# Side-chain choices in a minibinder for dTDP-4-dehydrorhamnose reductase

The target, dTDP-4-dehydrorhamnose reductase from Phyllobacteriaceae: MKILVTGMNGQLARSLAARAQGGGIELVLAGRPELDLENPLTFAPILKSVAPHMVINAAAHTGVDQQEDEPQRAFRINAEAPAELARLTRLAAIPIIQVSTDYVFDGKSSEPYVESDGPNPQTVYGRSKLAGEQAVRSENPDHLAVRTAWVFSRYGRNFVKTILSAAQKRKRLQVVVDQFGNPTEAHDLADGLLAAARFWRDHQGFPQGLYHLAGQGRASWYEVARQVLEVSKAMGGPIAEVEPIVSDQWVAKALRPANSELNSERFANDFGYSAGDWPDRVSCVVGNLIKDSVIGQDTQEADRVSVAPQFSKPTDEAV

The starting minibinder, 63 residues long: SEEDFSEEELRRIREMALERVKQGIPFVGIIRKGDYIYRVFAYEKDGKLQVFIFRYLDPFRRR

Predicted complex (target, then binder):
């Protein structure tokens, strides 16, 4: 089975390529300029040349704060591009899997969100991603939307790598303690999407059109940073102290939800897959990052960085 | 592409979107005009309606 994956340089696309080996699945990763989410004219030619059996749209604009200043571009990438991919996949009689976000919720629930909970996005990112879900559903009846949260990996940019990089340069970090979610390792997310792809191959359809899939266990950003740095220290990596701060001490353009926990039970019930526990997955990723970058790293520059400045929200360090 | 619509057409699009925008849920709609289909997205922020219009060629267009 051949699957076209968008977002070729992203965490999920690279994780899919790593996890799909030996499973009767061939992945074709696509990105700019051959598949440009800002240029829908690129979509039909690549679909024709690759001739896939399925599309996984793993691409998105993930700069949450930046999108508050660029709402038209956010909707072009996160809503219109998925809609057009869904239209073209329907014309080709193939399914589409759309990756979505916990940002579709307002974060006011005291319980993990289920798929039947009403969305109420508070950010341009959340609104544009929810519009993309709606458009994909409307354009292709053979669709699957999968919402995830707090994605991290050895690839790309993410909170785990941000903490390690900051600890190389600073001895003291400030991290928000009153925002909660499910840290999700991208290999686990990839394994779940591959399970859904195999289900479609075997049944010629998905059981339902909307799922949550996130890492097991509740975390605050502060708890994630603590786990990262404890593992880093144990393995001879960067060392820094972590101070908890409350979210009202943190200036951001986009609102961050207080609770973004996702209940993934529907995915487990229908596809027989559950992601791993977040502390174990953080430990694995940190261990691999330390092993790959150990000798000759800027330990002496980290010693010269002495102030613990307030910095941007962990997942949205400005580009 | 807003430039493909008159001021009166844009006003009607905004009125339709405003009637349908509820509870933080974005409006998603389709308009057929000439040889094109237009996807319309809208949401409300701070009492103001934000509208985005994207076009593509209608596969069922008259020739």
């Amino acid at each position: 089975m051949k699957i076209l994956v968008t977002g070729m340089n992203g965490q999920l696309a690279r994780s899919l390529a790593a996890r799909a080996q030996g499973g009767g699945i061939e992945l074709v990763l696509a990105g700019r300029p051959e598949l440009d989410l800002e240029n829908p004219l690129t979509f039909a030619p690549i679909l024709k040349s690759v001739a896939p059996h399925m599309v996984i749209n793993a691409a998105a604009h993930t700069g949450v704060d930046q999108q508050e200043d660029e709402p038209q571009r956010a909707f072009r990438i996160n809503a219109e591009a998925p809609a057009e991919l869904a239209r073209l996949t329907r014309l080709a009689a193939i399914p589409i899997i759309q990756v979505s976000t916990d940002y579709v919720f307002d974060g006011k629930s005291s319980e993990p969100y289920v798929e039947s909970d009403g969305p109420n996005p508070q950010t341009v990112y959340g609104r544009s991603k929810l519009a993309g879900e709606q458009a994909v559903r409307s354009e292709n009846p053979d669709h699957l939307a999968v919402r995830t949260a707090w994605v991290f990996s050895r690839y790309g940019r993410n909170f785990v790598k941000t903490i390690l990089s900051a600890a190389q340069k600073r001895k003291r970090l400030q991290v928000v303690v009153d925002q909660f979610g499910n840290p999700t390792e991208a290999h686990d997310l990839a394994d779940g999407l591959l399970a859904a792809a195999r289900f479609w191959r075997d049944h010629q359809g998905f059981p339902q059109g909307l799922y949550h899939l996130a890492g097991q266990g509740r975390a605050s950003w502060y708890e994630v940073a603590r786990q990262v740095l404890e593992v880093s220290k144990a393995m001879g990596g960067p060392i820094a102290e972590v101070e908890p701060i409350v979210s009202d001490q943190w200036v951001a353009k986009a609102l961050r939800p207080a609770n973004s926990e996702l209940n993934s039970e529907r995915f487990a019930n229908d596809f027989g897959y559950s992601a791993g526990d977040w502390p174990d997955r953080v430990s694995c990723v940190v261990g691999n990052l330390i092993k790959d970058s150990v000798i000759g790293q800027d330990t002496q520059e980290a010693d010269r960085v002495s102030v613990a400045p307030q910095f941007s929200k962990p997942t949205d360090e400005a580009v | 592409s807003e430039e493909d619509f008159s001021e009166e057409e844009l006003r009607r699009i905004r009125e339709m979107a405003l009637e349908r925008v509820k509870q933080g849920i974005p409006f998603v709609g389709i308009i057929r005009k000439g040889d094109y289909i237009y996807r319309v997205f809208a949401y409300e922020k701070d009492g103001k309606l934000q509208v985005f219009i994207f076009r593509y060629l209608d596969p069922f267009r008259r020739r």

The site lay on a helical surface of the target. Phe75, Ala79, Ala131 and Ala135 formed a nonpolar patch, with Glu80, Glu84 and Glu139 making an acidic cluster beside it. Pro71, Gln72, Arg87, Arg127, Leu130 and Gln134 lay around them. The binder faced this surface with three strands and a loop.

All structures and effects described here came from a structure prediction model, and binding was never measured. Each variant was compared with its parent, meaning the best design up to that point.

## The central patch and the neighboring loop

F41I was predicted to destabilize the complex severely. In the parent, binder Phe41 reached from the second strand to target Phe75, Ala79, Glu80 and Ala131. With isoleucine there, the model could not place the binder reliably. Alanines leave room for a large partner, and a shorter, branched side chain probably could not fill that space as the ring had. Phe41 stayed.

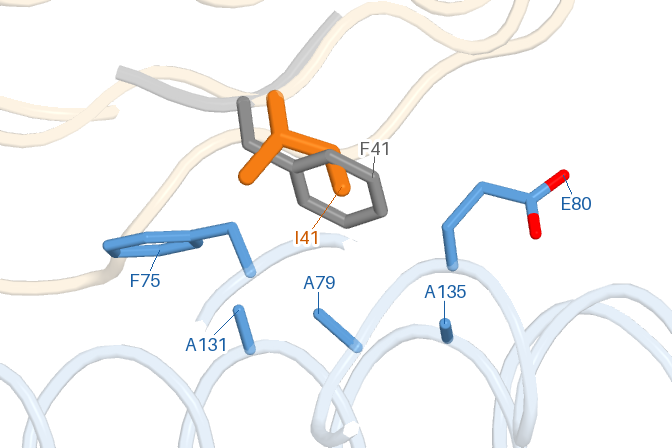
F41I, with the old side chain in gray, the new one in orange, and target Phe75, Ala79, Glu80, Ala131 and Ala135 in blue. Only one of the repeated predictions is pictured each time, with dashes for its possible hydrogen bonds; only those that persist from model to model count as bonds in the text.

F27Y ranked far higher and became the parent. Phe27, in the binder's loop, had made no consistent contact, whereas Tyr27 lay against target Gln134, Ala135 and Ser138 and hydrogen-bonded to Gln134 through its backbone. Binder Pro26 also gained contact with Gln134 and binder Phe41 with Ala135, while binder Val28 lost target Ala131 and Gln134. Tyrosine keeps the aromatic ring but adds a polar tip, which may have suited this partly polar stretch of helix and helped the loop settle there.

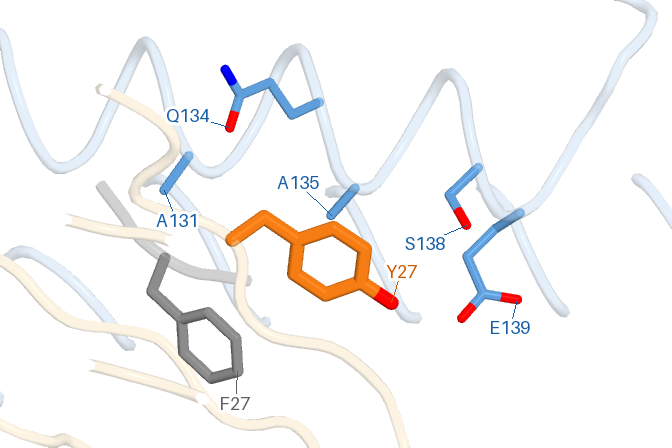
F27Y beside target Gln134, Ala135, Ser138 and Glu139.

## Around the edges of the interface

With L57P, the modelled interface deteriorated, and the mutation was dropped. Neither residue at this third-strand position held a steady contact with the target. However, binder Pro26 and Tyr27 lost their contacts with target Gln134, while binder Val28 moved back against that helix. Proline lacks a backbone amide hydrogen and often distorts strands, so the effect may have been transmitted through the binder's fold.

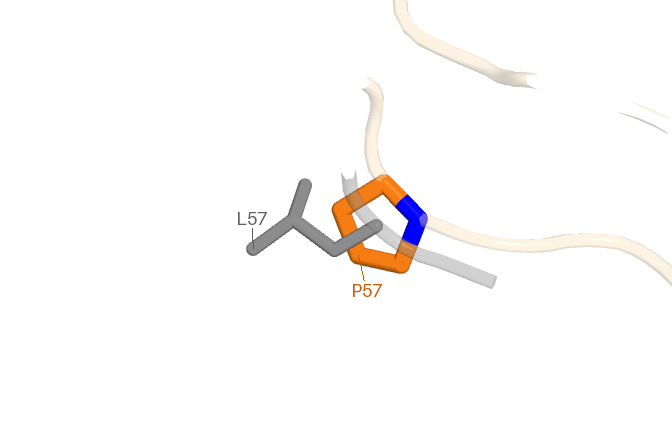
L57P in the binder, with no target residue near enough to be drawn.

G24Y left the ranking essentially unchanged. Binder Gly24 had only grazed target Leu130 and Gln134, and the tyrosine merely brushed Gln134. A hydrogen bond appeared between binder Tyr27 and target Glu139, but the added ring itself apparently found little surface to cover. The parent kept its glycine.

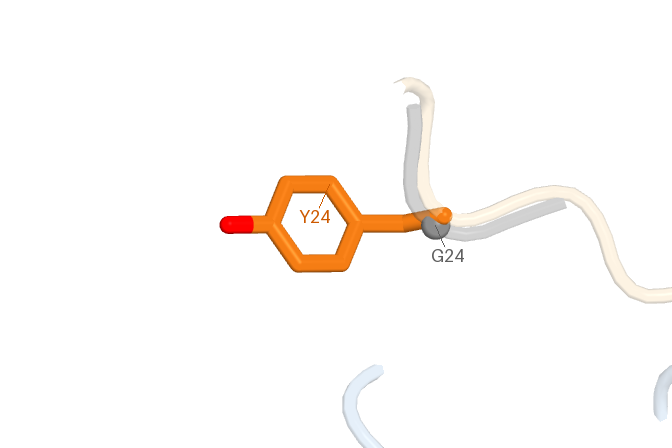
G24Y in the binder's loop, with no target residue within drawing range.

Y43I made the design less likely to bind, by the model. Both side chains at this second-strand position rested against target Phe75 and Arg127, and binder Lys45 even gained a hydrogen bond to the backbone of target Glu68. The contacts therefore did not explain the loss. A flat ring may simply fit better beside phenyl and guanidinium groups than isoleucine does, and Tyr43 was retained.

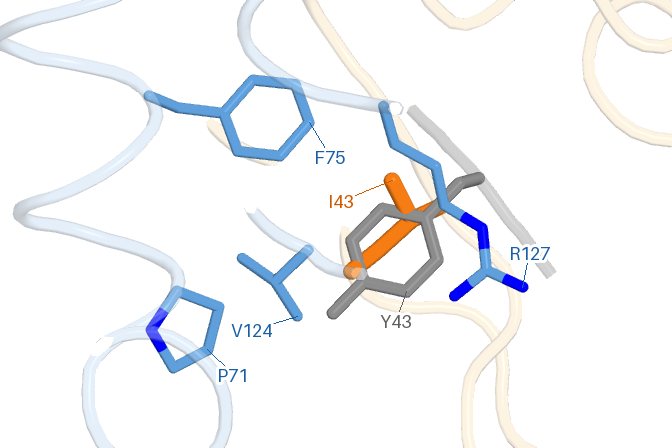
Y43I with target Pro71, Phe75, Val124 and Arg127.

Y56V was predicted to stabilize the complex and was carried forward. Binder Tyr56, on the third strand, had contacted target Glu80, Glu84 and Arg87, with hydrogen bonds to the latter two. Valine scarcely reached Glu84 and Arg87. Elsewhere, binder Val28 settled against target Ala131, Gln134 and Ala135, while binder Pro26 and Tyr27 gave up contacts with Gln134.

The same loop changes had accompanied L57P, so they could hardly account for the gain alone. Perhaps the bulky tyrosine had crowded this charged region, at a cost that its hydrogen bonds did not repay.

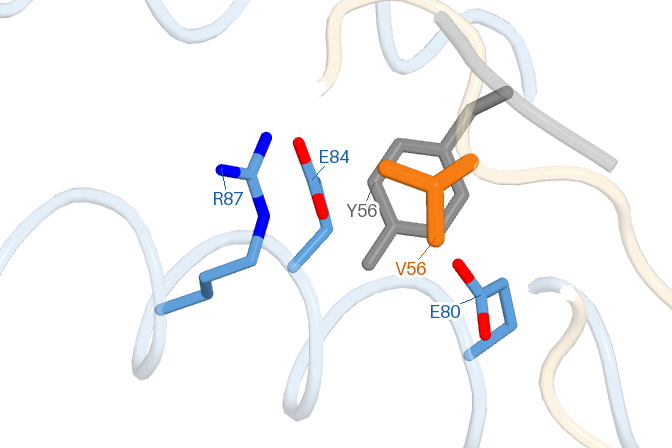
Y56V opposite target Glu80, Glu84 and Arg87.

## The strand face and the acidic cluster

F52L ranked lower than the parent, which now carried F27Y/Y56V, and was set aside. Binder Phe52, on the third strand, had covered target Pro71, Gln72 and Phe75. Leucine preserved the nonpolar character and the contacts with Gln72 and Phe75 but fell short of Pro71. That small difference was not enough to establish why the variant lost ground.

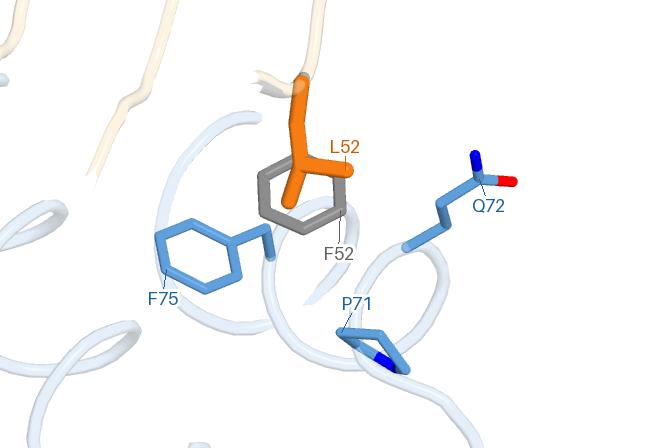
F52L next to target Pro71, Gln72 and Phe75.

The modelled interface deteriorated sharply with R39K. From the second strand, binder Arg39 had formed salt bridges with target Glu80, Glu84 and Glu139 and leaned on Glu80 and Ala83, despite the like charge of target Arg87 nearby. Lysine kept only the bridge to Glu139. Arginine's broad guanidinium group can engage carboxylates in several directions, which lysine's compact amino group probably could not match. Arg39 remained.

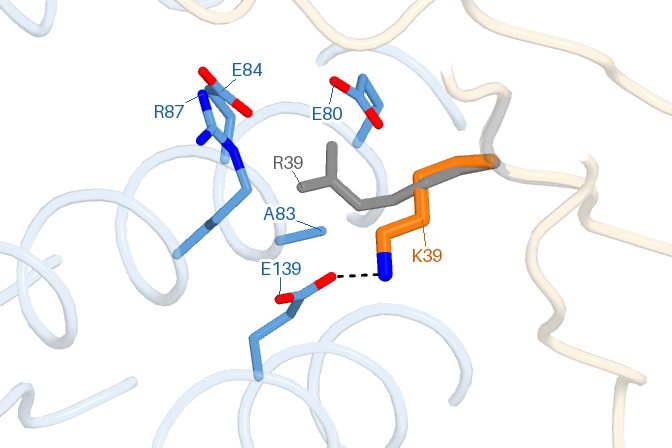
R39K among target Glu80, Ala83, Glu84, Arg87 and Glu139.

F54Y was about as likely to bind as the parent, by the model, and was not adopted. Binder Phe54, on the third strand, had lain along target Gln72, Phe75, Arg76 and Glu80. Tyrosine kept the packing with the last three and hydrogen-bonded to the backbone of Gln72 and Arg76. A hydroxyl must shed water to form such bonds, which may have cancelled their benefit.

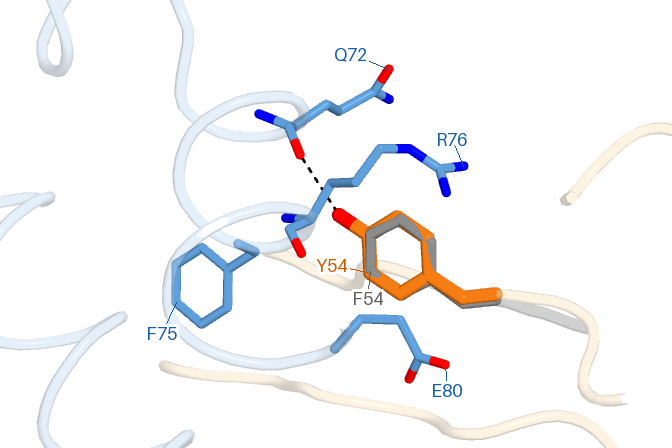
F54Y alongside target Gln72, Phe75, Arg76 and Glu80.

V28K ranked far lower, so valine was kept. In this parent, binder Val28 on the first strand sat against target Ala131, Gln134 and Ala135, whereas the lysine variant yielded no dependable binding arrangement. A long, charged side chain was probably hard to accommodate against a surface of small nonpolar residues.

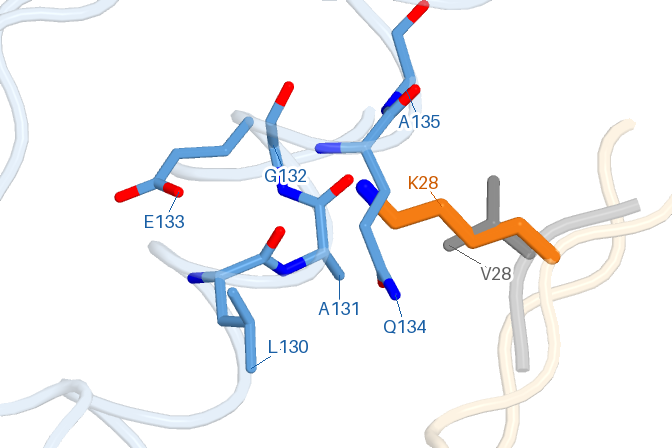
V28K laid onto the parent's pose, near target Leu130, Ala131, Gln134 and Ala135.

R39V was predicted to destabilize the complex greatly and was also rejected. Where binder Arg39 had linked target Glu80, Glu84 and Glu139, valine offered neither charge nor reach, and the model no longer settled on a convincing complex. This suggested that the acidic cluster helped to anchor the whole binder.

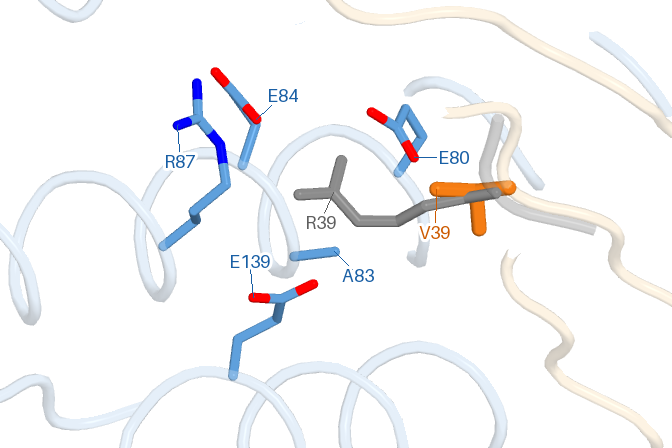
R39V superimposed on the parent's pose, with target Glu80, Ala83, Glu84, Arg87 and Glu139.

With F52M, the modelled interface neither improved nor deteriorated appreciably, and the binder kept Phe52. Like leucine, methionine touched target Gln72 and Phe75 and lost Pro71. The Pro71 contact thus appeared dispensable, and the contacts did not distinguish the two substitutes. Methionine's flexible chain may have adapted more easily in this parent.

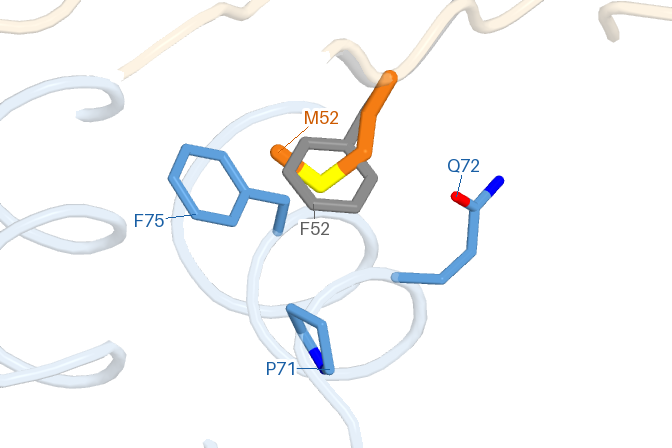
F52M facing target Pro71, Gln72 and Phe75.

By the model, R39Y was far less likely to bind, and it was not retained. Binder Tyr39 lay against target Ala135 and Ser138 and hydrogen-bonded to Ser138 and Glu139. Gone were arginine's salt bridges and its packing against target Glu80 and Ala83. A large, neutral hydrogen-bond donor could find new partners, but it apparently could not replace a positive charge spanning the glutamates.

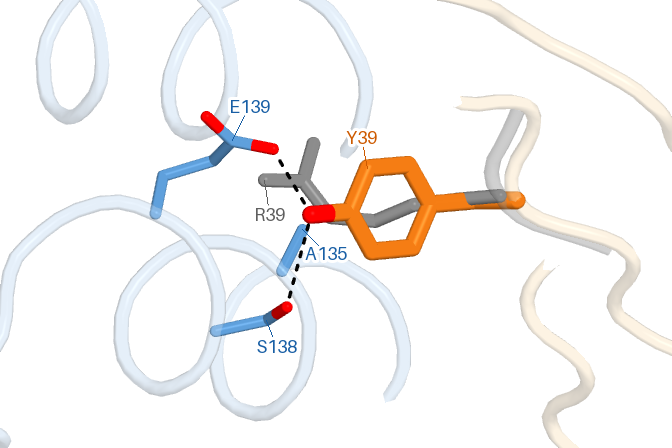
R39Y with the parent binder laid onto the variant's pose, beside target Ala135, Ser138 and Glu139.

## The loop along the Gln134 helix

P26L improved the modelled interface and joined F27Y/Y56V in the parent. Binder Pro26 had contacted target Leu130 and Ala131, with a backbone hydrogen bond to Gln134. Leucine preserved all of this and also reached target Arg127. The backbones of binder Gly24 and Tyr27 gained hydrogen bonds to Gln134, and Tyr27 rested against it again, while binder Val28 lost its contacts with the helix.

Leucine's longer side chain and less constrained backbone may both have helped the loop lie along the target. Val28's withdrawal also suggested that V28K had suffered more from introducing lysine than from removing valine's contacts.

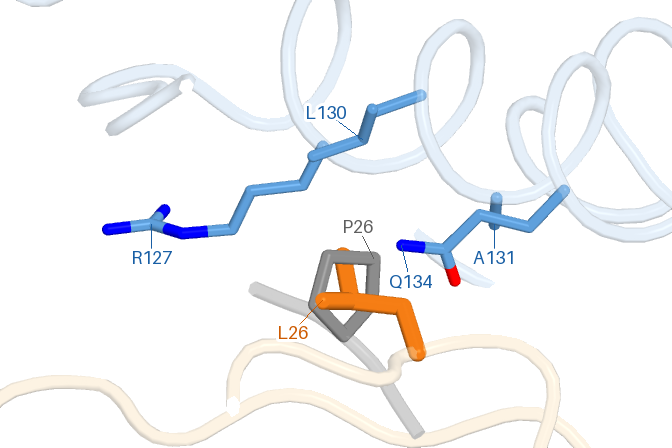
P26L with target Arg127, Leu130, Ala131 and Gln134.

G24N ranked about level with the new parent and was left out. Binder Asn24 kept glycine's backbone hydrogen bond to target Gln134 and added one to the backbone of target Pro119, while binder Ile37 gained contact with target Arg87. A polar bond at the rim competes with water, which could explain the lack of a net gain.

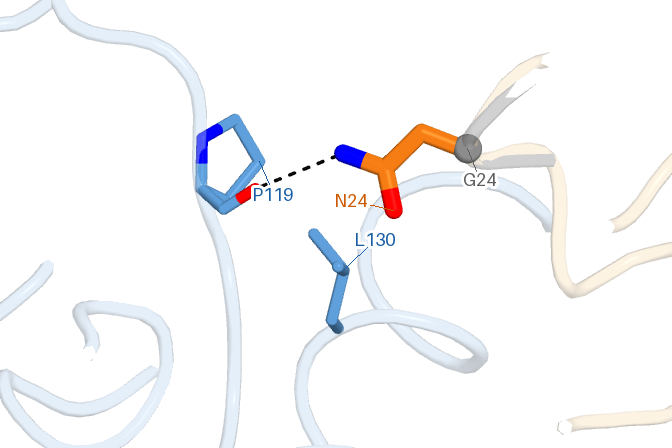
G24N near target Pro119 and Leu130.

## The acidic cluster and the Pro71 edge

R39K, made in the parent containing Leu26, was predicted to destabilize the complex, though less severely than before. Binder Lys39 retained packing against target Glu80, Ala83 and Glu84 and salt bridges with both of those glutamates, but lost the bridge to Glu139. Binder Tyr27 gained packing against Glu139, and binder Leu26 lost target Leu130. In both backgrounds lysine covered only part of the cluster, which supported the inference that arginine's span mattered. Arg39 stayed in place.

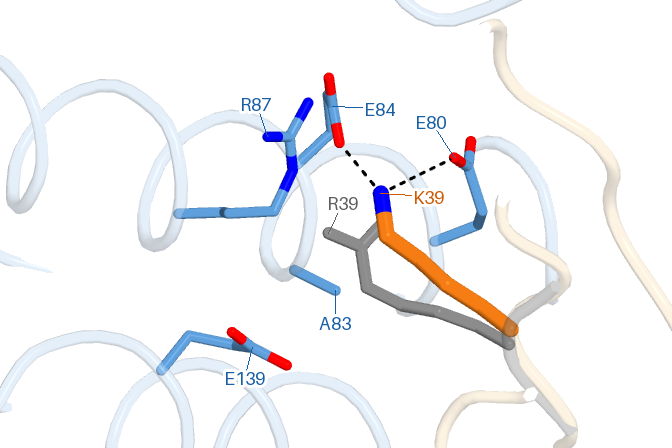
R39K in the Leu26 background, with target Glu80, Ala83, Glu84, Arg87 and Glu139.

F52L made no appreciable difference to the ranking in this parent and was not carried forward. Binder Leu52 again touched target Gln72 and Phe75 and missed Pro71. The same local change had been costly earlier, so its effect seemed to depend on the rest of the binder. A better-seated loop may have made this edge more forgiving.

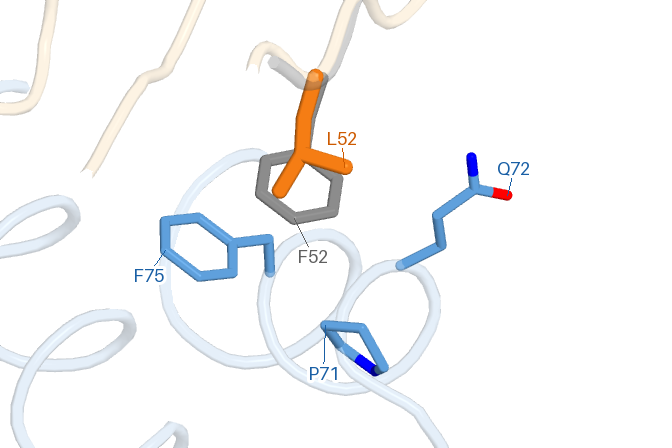
F52L in the Leu26 background, beside target Pro71, Gln72 and Phe75.

## The interface as a whole

The best design carried P26L/F27Y/Y56V, ranked far higher than the start and had a confidently predicted interface. At its periphery, binder Lys45 formed a salt bridge with target Glu68, and binder Pro59 and Phe60 rested on target Arg87 and Leu91, respectively.

Its sequence: SEEDFSEEELRRIREMALERVKQGILYVGIIRKGDYIYRVFAYEKDGKLQVFIFRVLDPFRRR

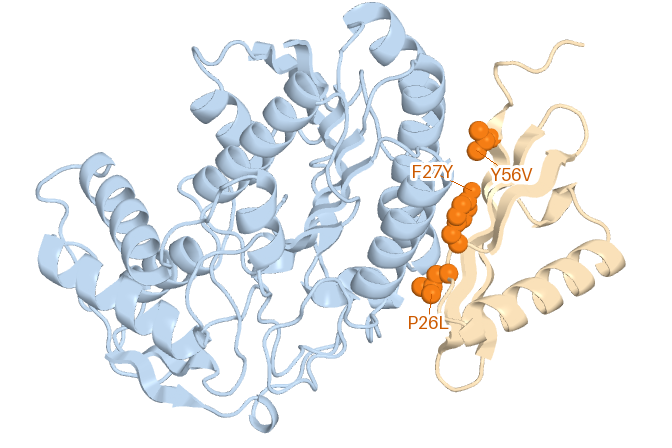
The whole complex, with the target in pale blue, the binder in pale orange and the side chains that differ from the start as orange spheres.

The predictions favored a binder anchored by phenylalanine at position 41, over the target's nonpolar patch, and arginine at 39, spanning target Glu80, Glu84 and Glu139. They also favored tyrosine at 43, against target Phe75 and Arg127. Along the target's Gln134 helix, the preference was for leucine at binder position 26 and tyrosine at 27, combining side-chain packing with backbone hydrogen bonds. At 56, a compact valine was preferred to tyrosine.

Other binder positions allowed more freedom. Position 54 accepted phenylalanine or tyrosine, 24 gained nothing from tyrosine or asparagine, and 52 tolerated methionine and, in one background, leucine. The changes to avoid, by the model, were lysine, valine or tyrosine at 39, isoleucine in place of the rings at 41 or 43, lysine at 28, and proline in the strand at 57.